The target is a secreted protein from Rhodobacterales, with the sequence: MAFQFGRFMAVALVGGLLAGCEATPTTGGGMVSDGLNRNVLIQNRSGTTIYRFYGSNVGTNSWEEDILGANVLPNGQSIMIDFDDGTGYCDFDFKIEFIDGSTVEDYGIDVCAIGTYTVYP

The starting design is an 87-residue minibinder: QIEIEIDKPVLSDEELERIVELAEASDEEVVILLFEFDETVTEADGLRIMREVGRRARERLGNRVHIRGGEDWRAELRRAAAARAAQ

Predicted starting complex, target first:
């Protein structure tokens, strides 16, 4: 005999276990949320320190500012980046400059759909 | 990593299926889709193509796939366009 009350309790516990998915309350002052999550965990697994990381929405044809600022992202480390630039774009282009001077580019990345972007060698 | 060269600036459904098959047969975690643009392609069209290919490829391959052009491809397309305008 199936016990429906136990399933309701289990569903509530499962919901609690998934509570980590609520991790994106917008905390930037003055921004209007459209309900889409633009936070992406950038994971550096390239073997080399990332010196600069550019993320530009596809409405522009120029690289904008390095989002790491004064910091770098060492191999094996990760940083959470909010790509919400107030424009409503979901698609971004990335340019990654490594500390040895080499670069990679990657085009058409949907930051509203992915939660993690991993940089490989 | 594996590199898969795309012969044309348009990714057909057939070409995408071939790319997925090659990527799934590989034990490499990184797939590079490399475009070589003809000099008659404008920088704006090249960007549009790269962005659309990236979106379609990631629907199938996720974060394993990266979309690249040849070295300095944007600057080369800009130079070619400037040379044509001077004629």
């Amino acid at each position: 005999m199936a016990f429906q009350f136990g399933r309701f309790m289990a569903v509530a516990l499962v919901g609690g276990l998934l509570a980590g998915c609520e991790a994106t309350p917008t905390t930037g002052g003055g921004m209007v949320s459209d309900g889409l999550n633009r936070n992406v965990l950038i994971q550096n697994r390239s073997g080399t320190t990332i010196y600069r990381f550019y993320g530009s929405n596809v409405g522009t044809n120029s690289w904008e500012e390095d989002i790491l600022g004064a910091n770098v992202l060492p191999n094996g480390q990760s940083i959470m980046i909010d790509f919400d630039d107030g424009t409503g774009y979901c698609d971004f282009d990335f340019k990654i400059e490594f500390i040895d001077g080499s670069t990679v580019e990657d085009y058409g990345i949907d930051v509203c759909a992915i939660g993690t972007y991993t940089v490989y060698p | 990593q594996i590199e898969i060269e795309i012969d044309k600036p348009v990714l057909s459904d057939e070409e995408l299926e071939r790319i997925v098959e090659l990527a799934e047969a590989s034990d490499e975690e990184v797939v590079i889709l490399l475009f070589e643009f003809d000099e008659t392609v404008t920088e704006a069209d090249g960007l549009r193509i790269m962005r659309e290919v990236g979106r379609r490829a990631r629907e199938r391959l996720g974060n394993r796939v990266h979309i690249r052009g040849g070295e300095d491809w944007r600057a080369e397309l800009r130079r070619a366009a400037a040379a044509r305008a001077a004629q």

The site is a stretch of β-sheet and its neighbouring loops, centred on target Asp106 and Tyr107. The binder's second helix lays Leu47 and Met50 against that tyrosine, while its Arg51 and Arg58 form salt bridges with target Asp93 and Asp106. Its third strand runs alongside, hydrogen bonding to Asp106 through His66 and the Ile67 backbone.

All structures and outcomes here are predictions, with no affinity measurements behind them. Each step mutates the binder and is compared with the parent sequence, the best design up to that point.

## Step 1: positions 54 and 67

With p.Gly54Lys in helix 2 and p.Ile67Leu in strand 3, the design is a better predicted binder and becomes the parent sequence. Glycine only grazes the target, whereas lysine rests against target Gly108. The pose shifts: the main chain at binder position 67 exchanges its bond to target Asp106 for one to the Tyr107 backbone, and binder Arg58 reaches target Asp91. Some peripheral contacts lapse, and neither mutation can be credited alone.

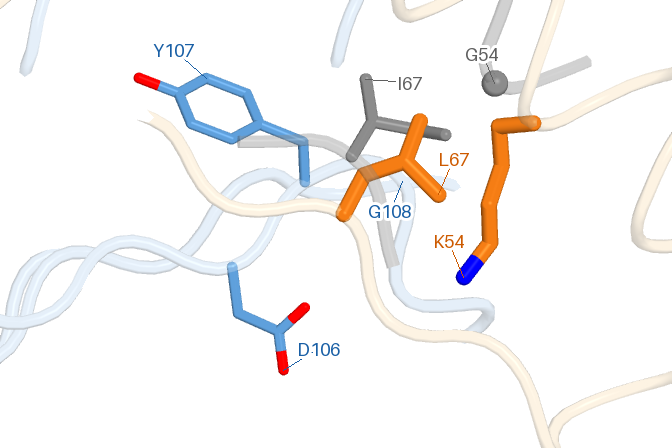
p.Gly54Lys and p.Ile67Leu beside target Asp106, Tyr107 and Gly108, with old side chains in gray (laid onto the new pose), new ones in orange and target residues in blue. The close-ups each come from a single predicted structure, whose polar contacts are dashed; a bond that most other predictions lack is treated as absent in the text.

## Step 2: position 66

The strand 3 mutation p.His66Gln is inferior by the score and is dropped. Glutamine gives up the histidine's hydrogen bond to target Asp106, bonding instead to the Thr118 backbone and lying against Tyr117 and Tyr120. In the shifted pose, binder Lys54 pairs with target Asp106, but Leu67 loses its main-chain bond to target Tyr107. The gains apparently fail to offset the losses.

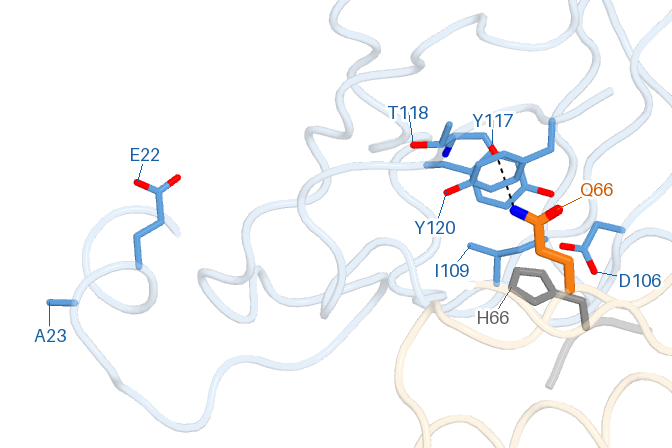
p.His66Gln near target Asp106, Tyr117, Thr118 and Tyr120.

## Step 3: positions 51 and 58

Combining p.Arg51Val and p.Arg58Glu in helix 2 gives a far poorer predicted binder, with no reliable placement on the target. The parent's arginines pair with target Asp93 and Asp91, respectively. Valine cannot form a salt bridge, and glutamate would bring negative charge to an acidic surface, so either could be responsible.

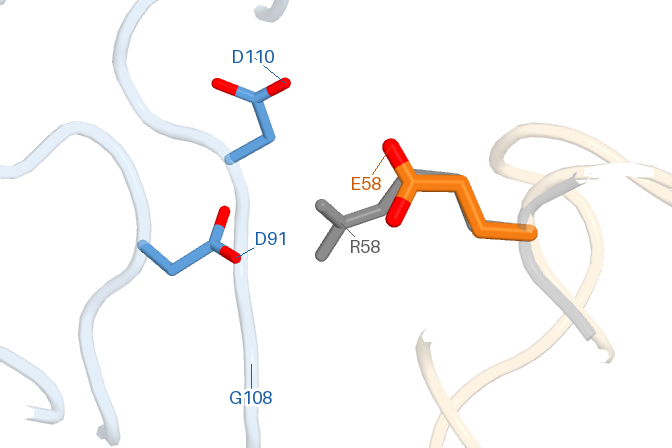
p.Arg58Glu, laid onto the parent's pose, near target Asp91, Gly108 and Asp110.

## Step 4: positions 51 and 74

After p.Arg51Met in helix 2 and p.Arg74Phe in helix 3, the design is expected to be a much weaker binder, and its pose is uncertain. Methionine might still cover target Val58 but has no charge for Asp93. Phenylalanine cannot reproduce the hydrogen bond from binder Arg74 to the target's Asn61 backbone.

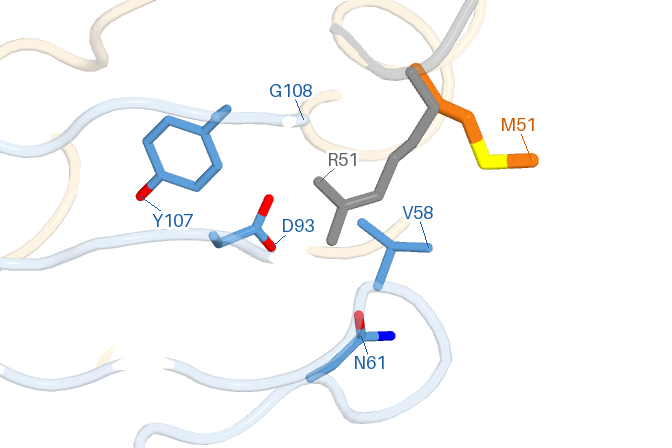
p.Arg51Met, laid onto the parent's pose, near target Val58, Asn61 and Asp93.

## Step 5: positions 51 and 68

When p.Arg51Ala is joined by p.Arg68Gly in strand 3, the modelled interaction gets much weaker. No dependable complex emerges. The truncations remove the side chains that meet target Val58 and Asp93 (position 51) and Val104 (position 68), and glycine may also loosen the strand.

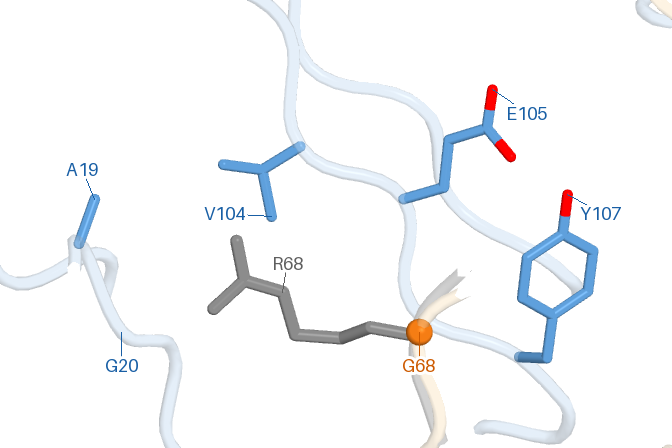
p.Arg68Gly, laid onto the parent's pose, near target Val104, Glu105 and Tyr107.

## Step 6: positions 66 and 69

Pairing p.His66Gln with the loop mutation p.Gly69Ala is superior by the score, and both are carried forward. Glutamine again leaves its bond to target Asp106 for Tyr117, Tyr120 and the Thr118 backbone. Binder Lys54 gains a salt bridge to target Asp106 and a bond to the Tyr107 backbone, although Leu67, Trp73 and Arg74 lose hydrogen bonds.

Comparison with step 2 shows that alanine makes the difference when Gln66 is present. Yet it has no lasting target contact, where glycine brushes target Tyr107, so it may act by restricting the loop's flexibility.

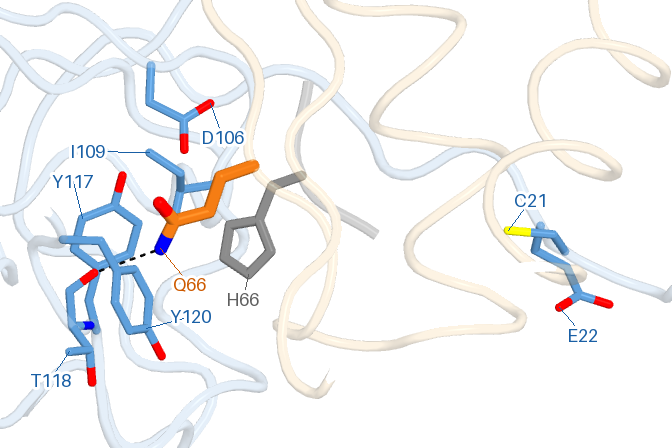
p.His66Gln among target Asp106, Tyr117, Thr118 and Tyr120.

## Step 7: positions 54 and 63

The variant carrying p.Lys54Ile and the loop mutation p.Asn63Pro is a far poorer predicted binder and cannot be placed with confidence. Isoleucine lacks the amino group that serves target Asp106 and the Tyr107 backbone. Proline replaces an asparagine that touches target Ile114 and bonds to the Thr116 backbone, and it may also distort the loop.

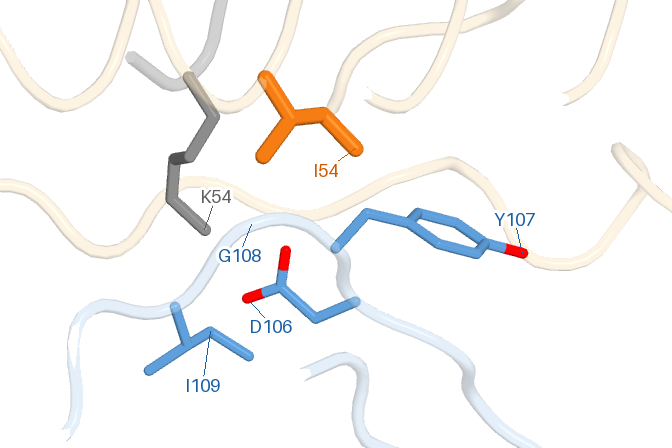
p.Lys54Ile, laid onto the parent's pose, near target Asp106, Tyr107 and Gly108.

## Step 8: position 53

With p.Val53Leu alone, the modelled interaction gets much weaker and the pose becomes unreliable. This helix 2 valine has no persistent contact with the target, so contacts offer no explanation. The larger leucine may disturb the binder's own packing.

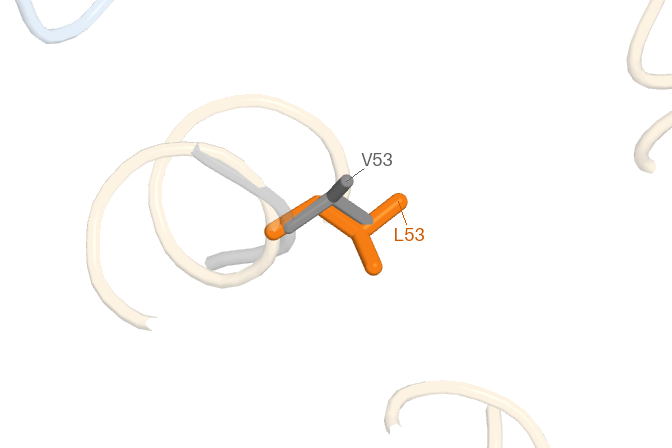
p.Val53Leu, laid onto the parent's pose, with no target residue close enough to draw.

## Step 9: position 47

The helix 2 mutation p.Leu47Ile is expected to give a much stronger binder, and it enters the parent sequence. Both isomers sit against target Tyr107, but the pose shifts. Binder Lys54 now also lies along that tyrosine, Arg51 bonds to the target's Val58 backbone, and Trp73 moves its hydrogen bond from target Tyr107 to Glu105. Isoleucine branches nearer the backbone, which plausibly seats the helix better against the ring.

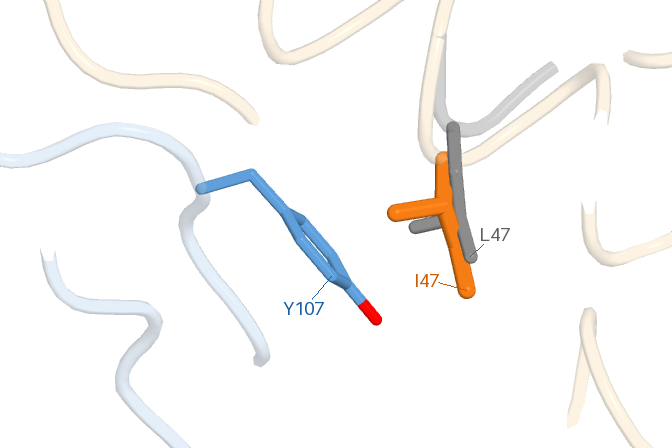
p.Leu47Ile against target Tyr107.

## Step 10: positions 51 and 54

Together, p.Arg51Gln and p.Lys54Arg are far inferior by the score. Arginine reproduces the lysine's contacts with target Asp106, Tyr107 and Gly108. Glutamine, however, reduces the salt bridge with target Asp93 to a neutral hydrogen bond and loses the bond to the Val58 backbone. The pose shifts, and binder Asn63 releases the target's Thr116 backbone. Losing the charge at 51 is a likely cause, though it is not isolated.

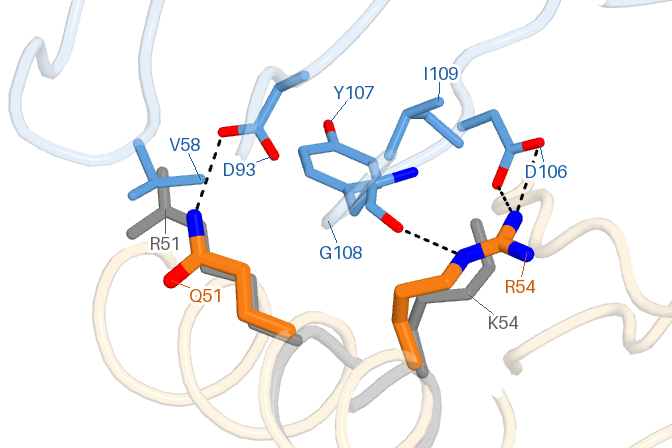
p.Arg51Gln and p.Lys54Arg near target Val58, Asp93, Asp106 and Tyr107.

## Step 11: positions 67 and 71

Introducing p.Leu67Tyr and the loop mutation p.Glu71Gln yields a much poorer predicted binder. In the parent, the Leu67 backbone bonds to target Asp106, and Glu71 meets target Ser102 and the Thr103 backbone. The variant binds in a different modelled pose, with the two positions making main-chain bonds to target Met80 and Gly76. The bulky tyrosine may not fit the original arrangement, but the glutamine could also contribute.

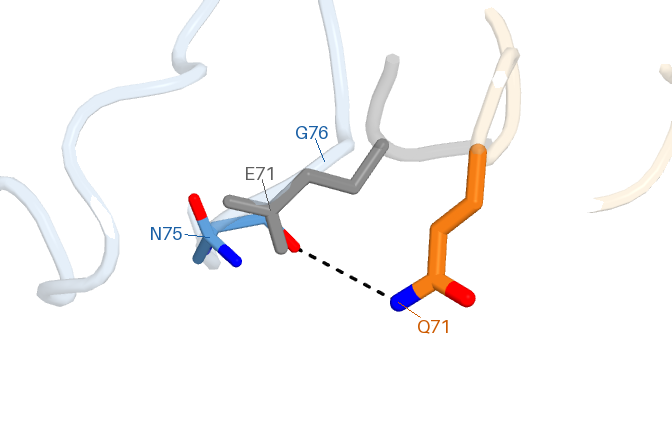
p.Glu71Gln near target Asn75 and Gly76, with the old binder laid onto the new pose.

## Step 12: position 54

On its own, p.Lys54Asn makes the modelled interaction much weaker. Asparagine still hydrogen bonds to target Asp106 and the Tyr107 backbone, but the salt bridge and the packing on Tyr107 and Gly108 disappear. Binder Arg58 also loses its hold on target Asp91, Gly108 and Asp110. Hydrogen bonding alone seems insufficient here, which suggests that lysine's length and charge matter.

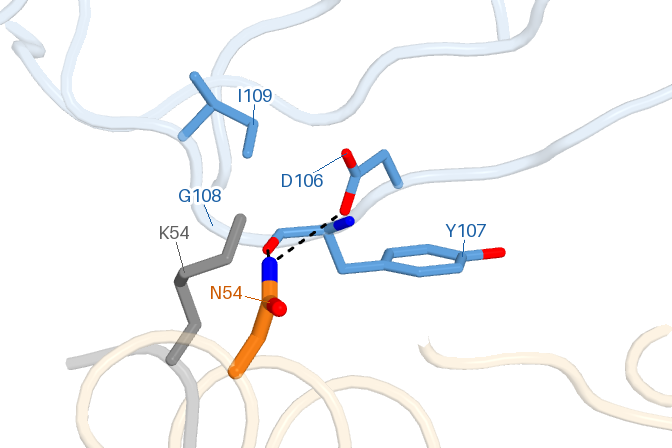
p.Lys54Asn beside target Asp106, Tyr107 and Gly108.

## Step 13: position 38

The loop mutation p.Asp38Gly is expected to give a weaker binder. Neither residue keeps contact with the target, leaving the interface unable to account for the result. A more flexible loop is one possibility.

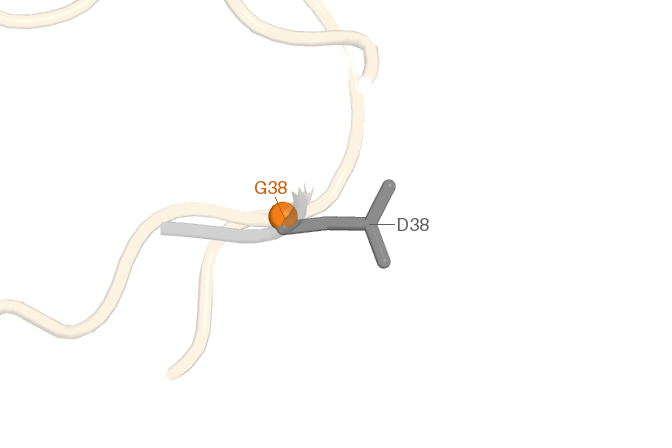
p.Asp38Gly, with the old binder laid onto the new pose and no target residue close enough to draw.

## Step 14: positions 51 and 67

With p.Arg51Ser and p.Leu67His, the design is far inferior by the score and has no trustworthy pose. Serine is short and uncharged, a poor substitute for the arginine spanning target Val58 and Asp93. Histidine could in principle keep the main-chain bond to target Asp106, but its polar ring may pack badly.

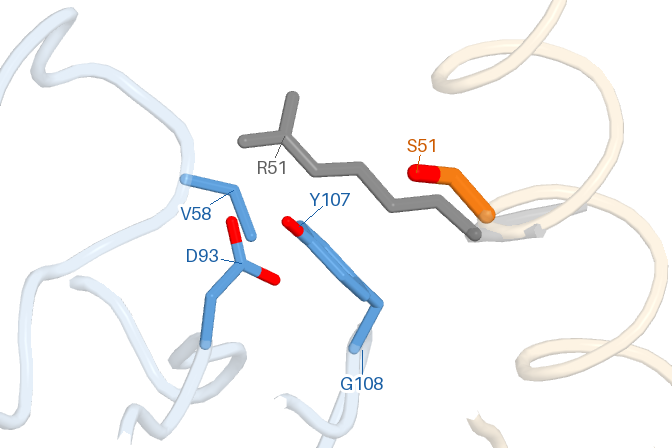
p.Arg51Ser, laid onto the parent's pose, near target Val58 and Asp93.

## Step 15: position 66

For p.Gln66Ile, the result is a far poorer predicted binder, whose position on the target is unresolved. Isoleucine might pack against target Tyr117 and Tyr120, but its side chain cannot bond to the Thr118 backbone. Histidine and glutamine both make hydrogen bonds here, suggesting a need for a polar group.

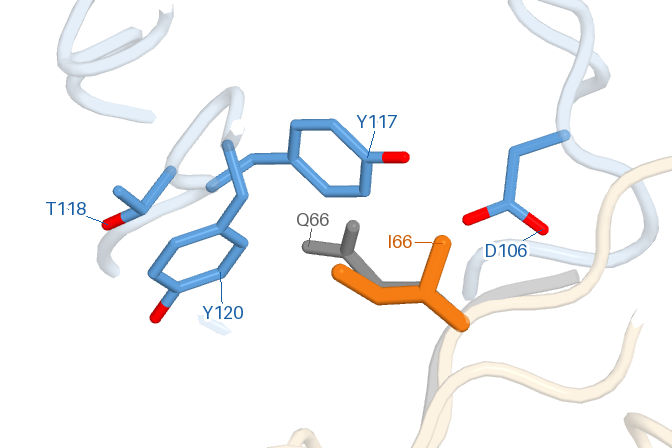
p.Gln66Ile, laid onto the parent's pose, near target Tyr117, Thr118 and Tyr120.

## Step 16: positions 71 and 76

The combination of p.Glu71Asp with p.Glu76Arg in helix 3 is expected to be a much weaker binder, and no convincing pose is found. The shorter aspartate may fall short of target Ser102 and the Thr103 backbone. Binder Glu76 has no regular target partner, so any effect of reversing its charge is probably indirect.

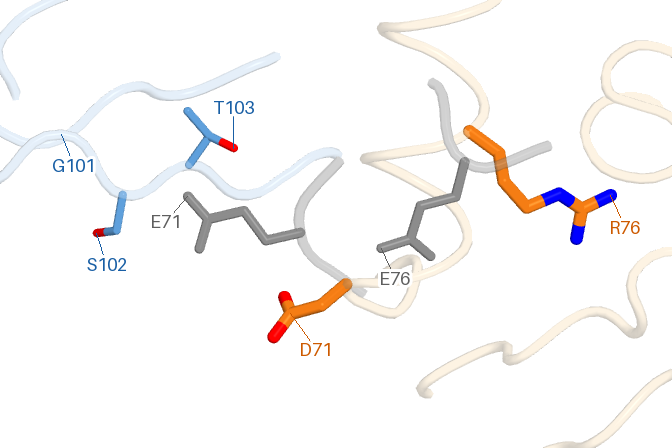
p.Glu71Asp and p.Glu76Arg, laid onto the parent's pose, with target Gly101, Ser102 and Thr103.

## Step 17: positions 50 and 67

Making p.Met50Leu in helix 2 alongside p.Leu67Ile, the modelled interaction gets much weaker. Leucine still touches target Tyr107, and isoleucine keeps the main-chain bond to Asp106 while also reaching the tyrosine. The pose shifts, however, pulling binder Asn63 off target Ile114 and Thr116, and binder Gln66 off target Tyr117. Altered packing at the centre may therefore cost contacts at the edge.

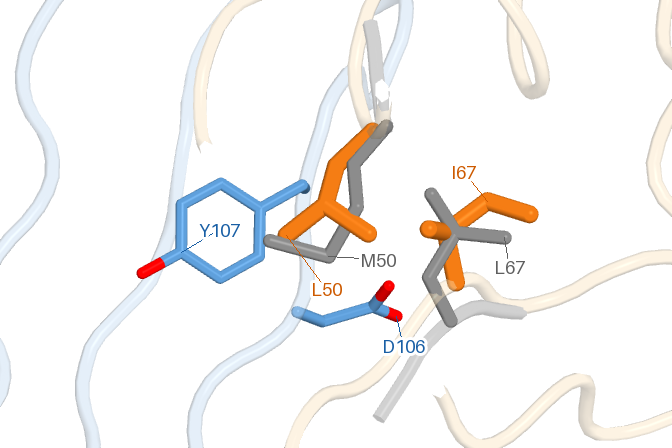
p.Met50Leu and p.Leu67Ile beside target Asp106 and Tyr107, with the old binder laid onto the new pose.

## What the predictions favor

The best design comes from step 9 and carries p.Leu47Ile, p.Gly54Lys, p.His66Gln, p.Ile67Leu and p.Gly69Ala. It is a far better predicted binder than the start, with a confidently modelled interface.

Its sequence is: QIEIEIDKPVLSDEELERIVELAEASDEEVVILLFEFDETVTEADGIRIMREVKRRARERLGNRVQLRAGEDWRAELRRAAAARAAQ

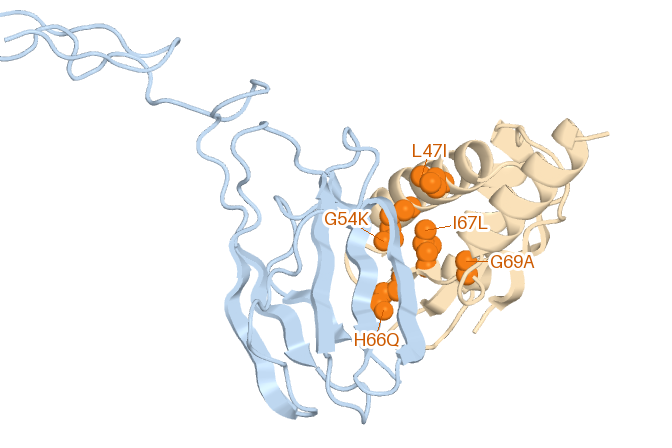
The final complex, with the target in pale blue, the binder in pale orange and side chains differing from the start as orange spheres.

The predictions favor close packing around target Tyr107, supplied by binder Ile47, Met50, Trp73 and the stem of Lys54. Shape matters, since isoleucine clearly outperforms leucine at 47. Around this centre they favor long, positive side chains: binder Arg51, Lys54 and Arg58 face target Asp93, Asp106 and Asp91, respectively. Every variant lacking Arg51 fares much worse, although each also carries a second mutation.

At the edges, the favored side chains are polar and reach the target's backbone: binder Asn63 to Thr116, Gln66 to Thr118 and Glu71 to Thr103. Gln66 helps only when accompanied by Ala69, and leucine at 67 is retained, with its main chain bonded to target Asp106.

The predictions argue against shortening or neutralizing the basic residues, putting isoleucine at 66, and probably placing a ring at 67. Positions away from the interface also call for care, as leucine at 53 and glycine at 38 both weaken predicted binding.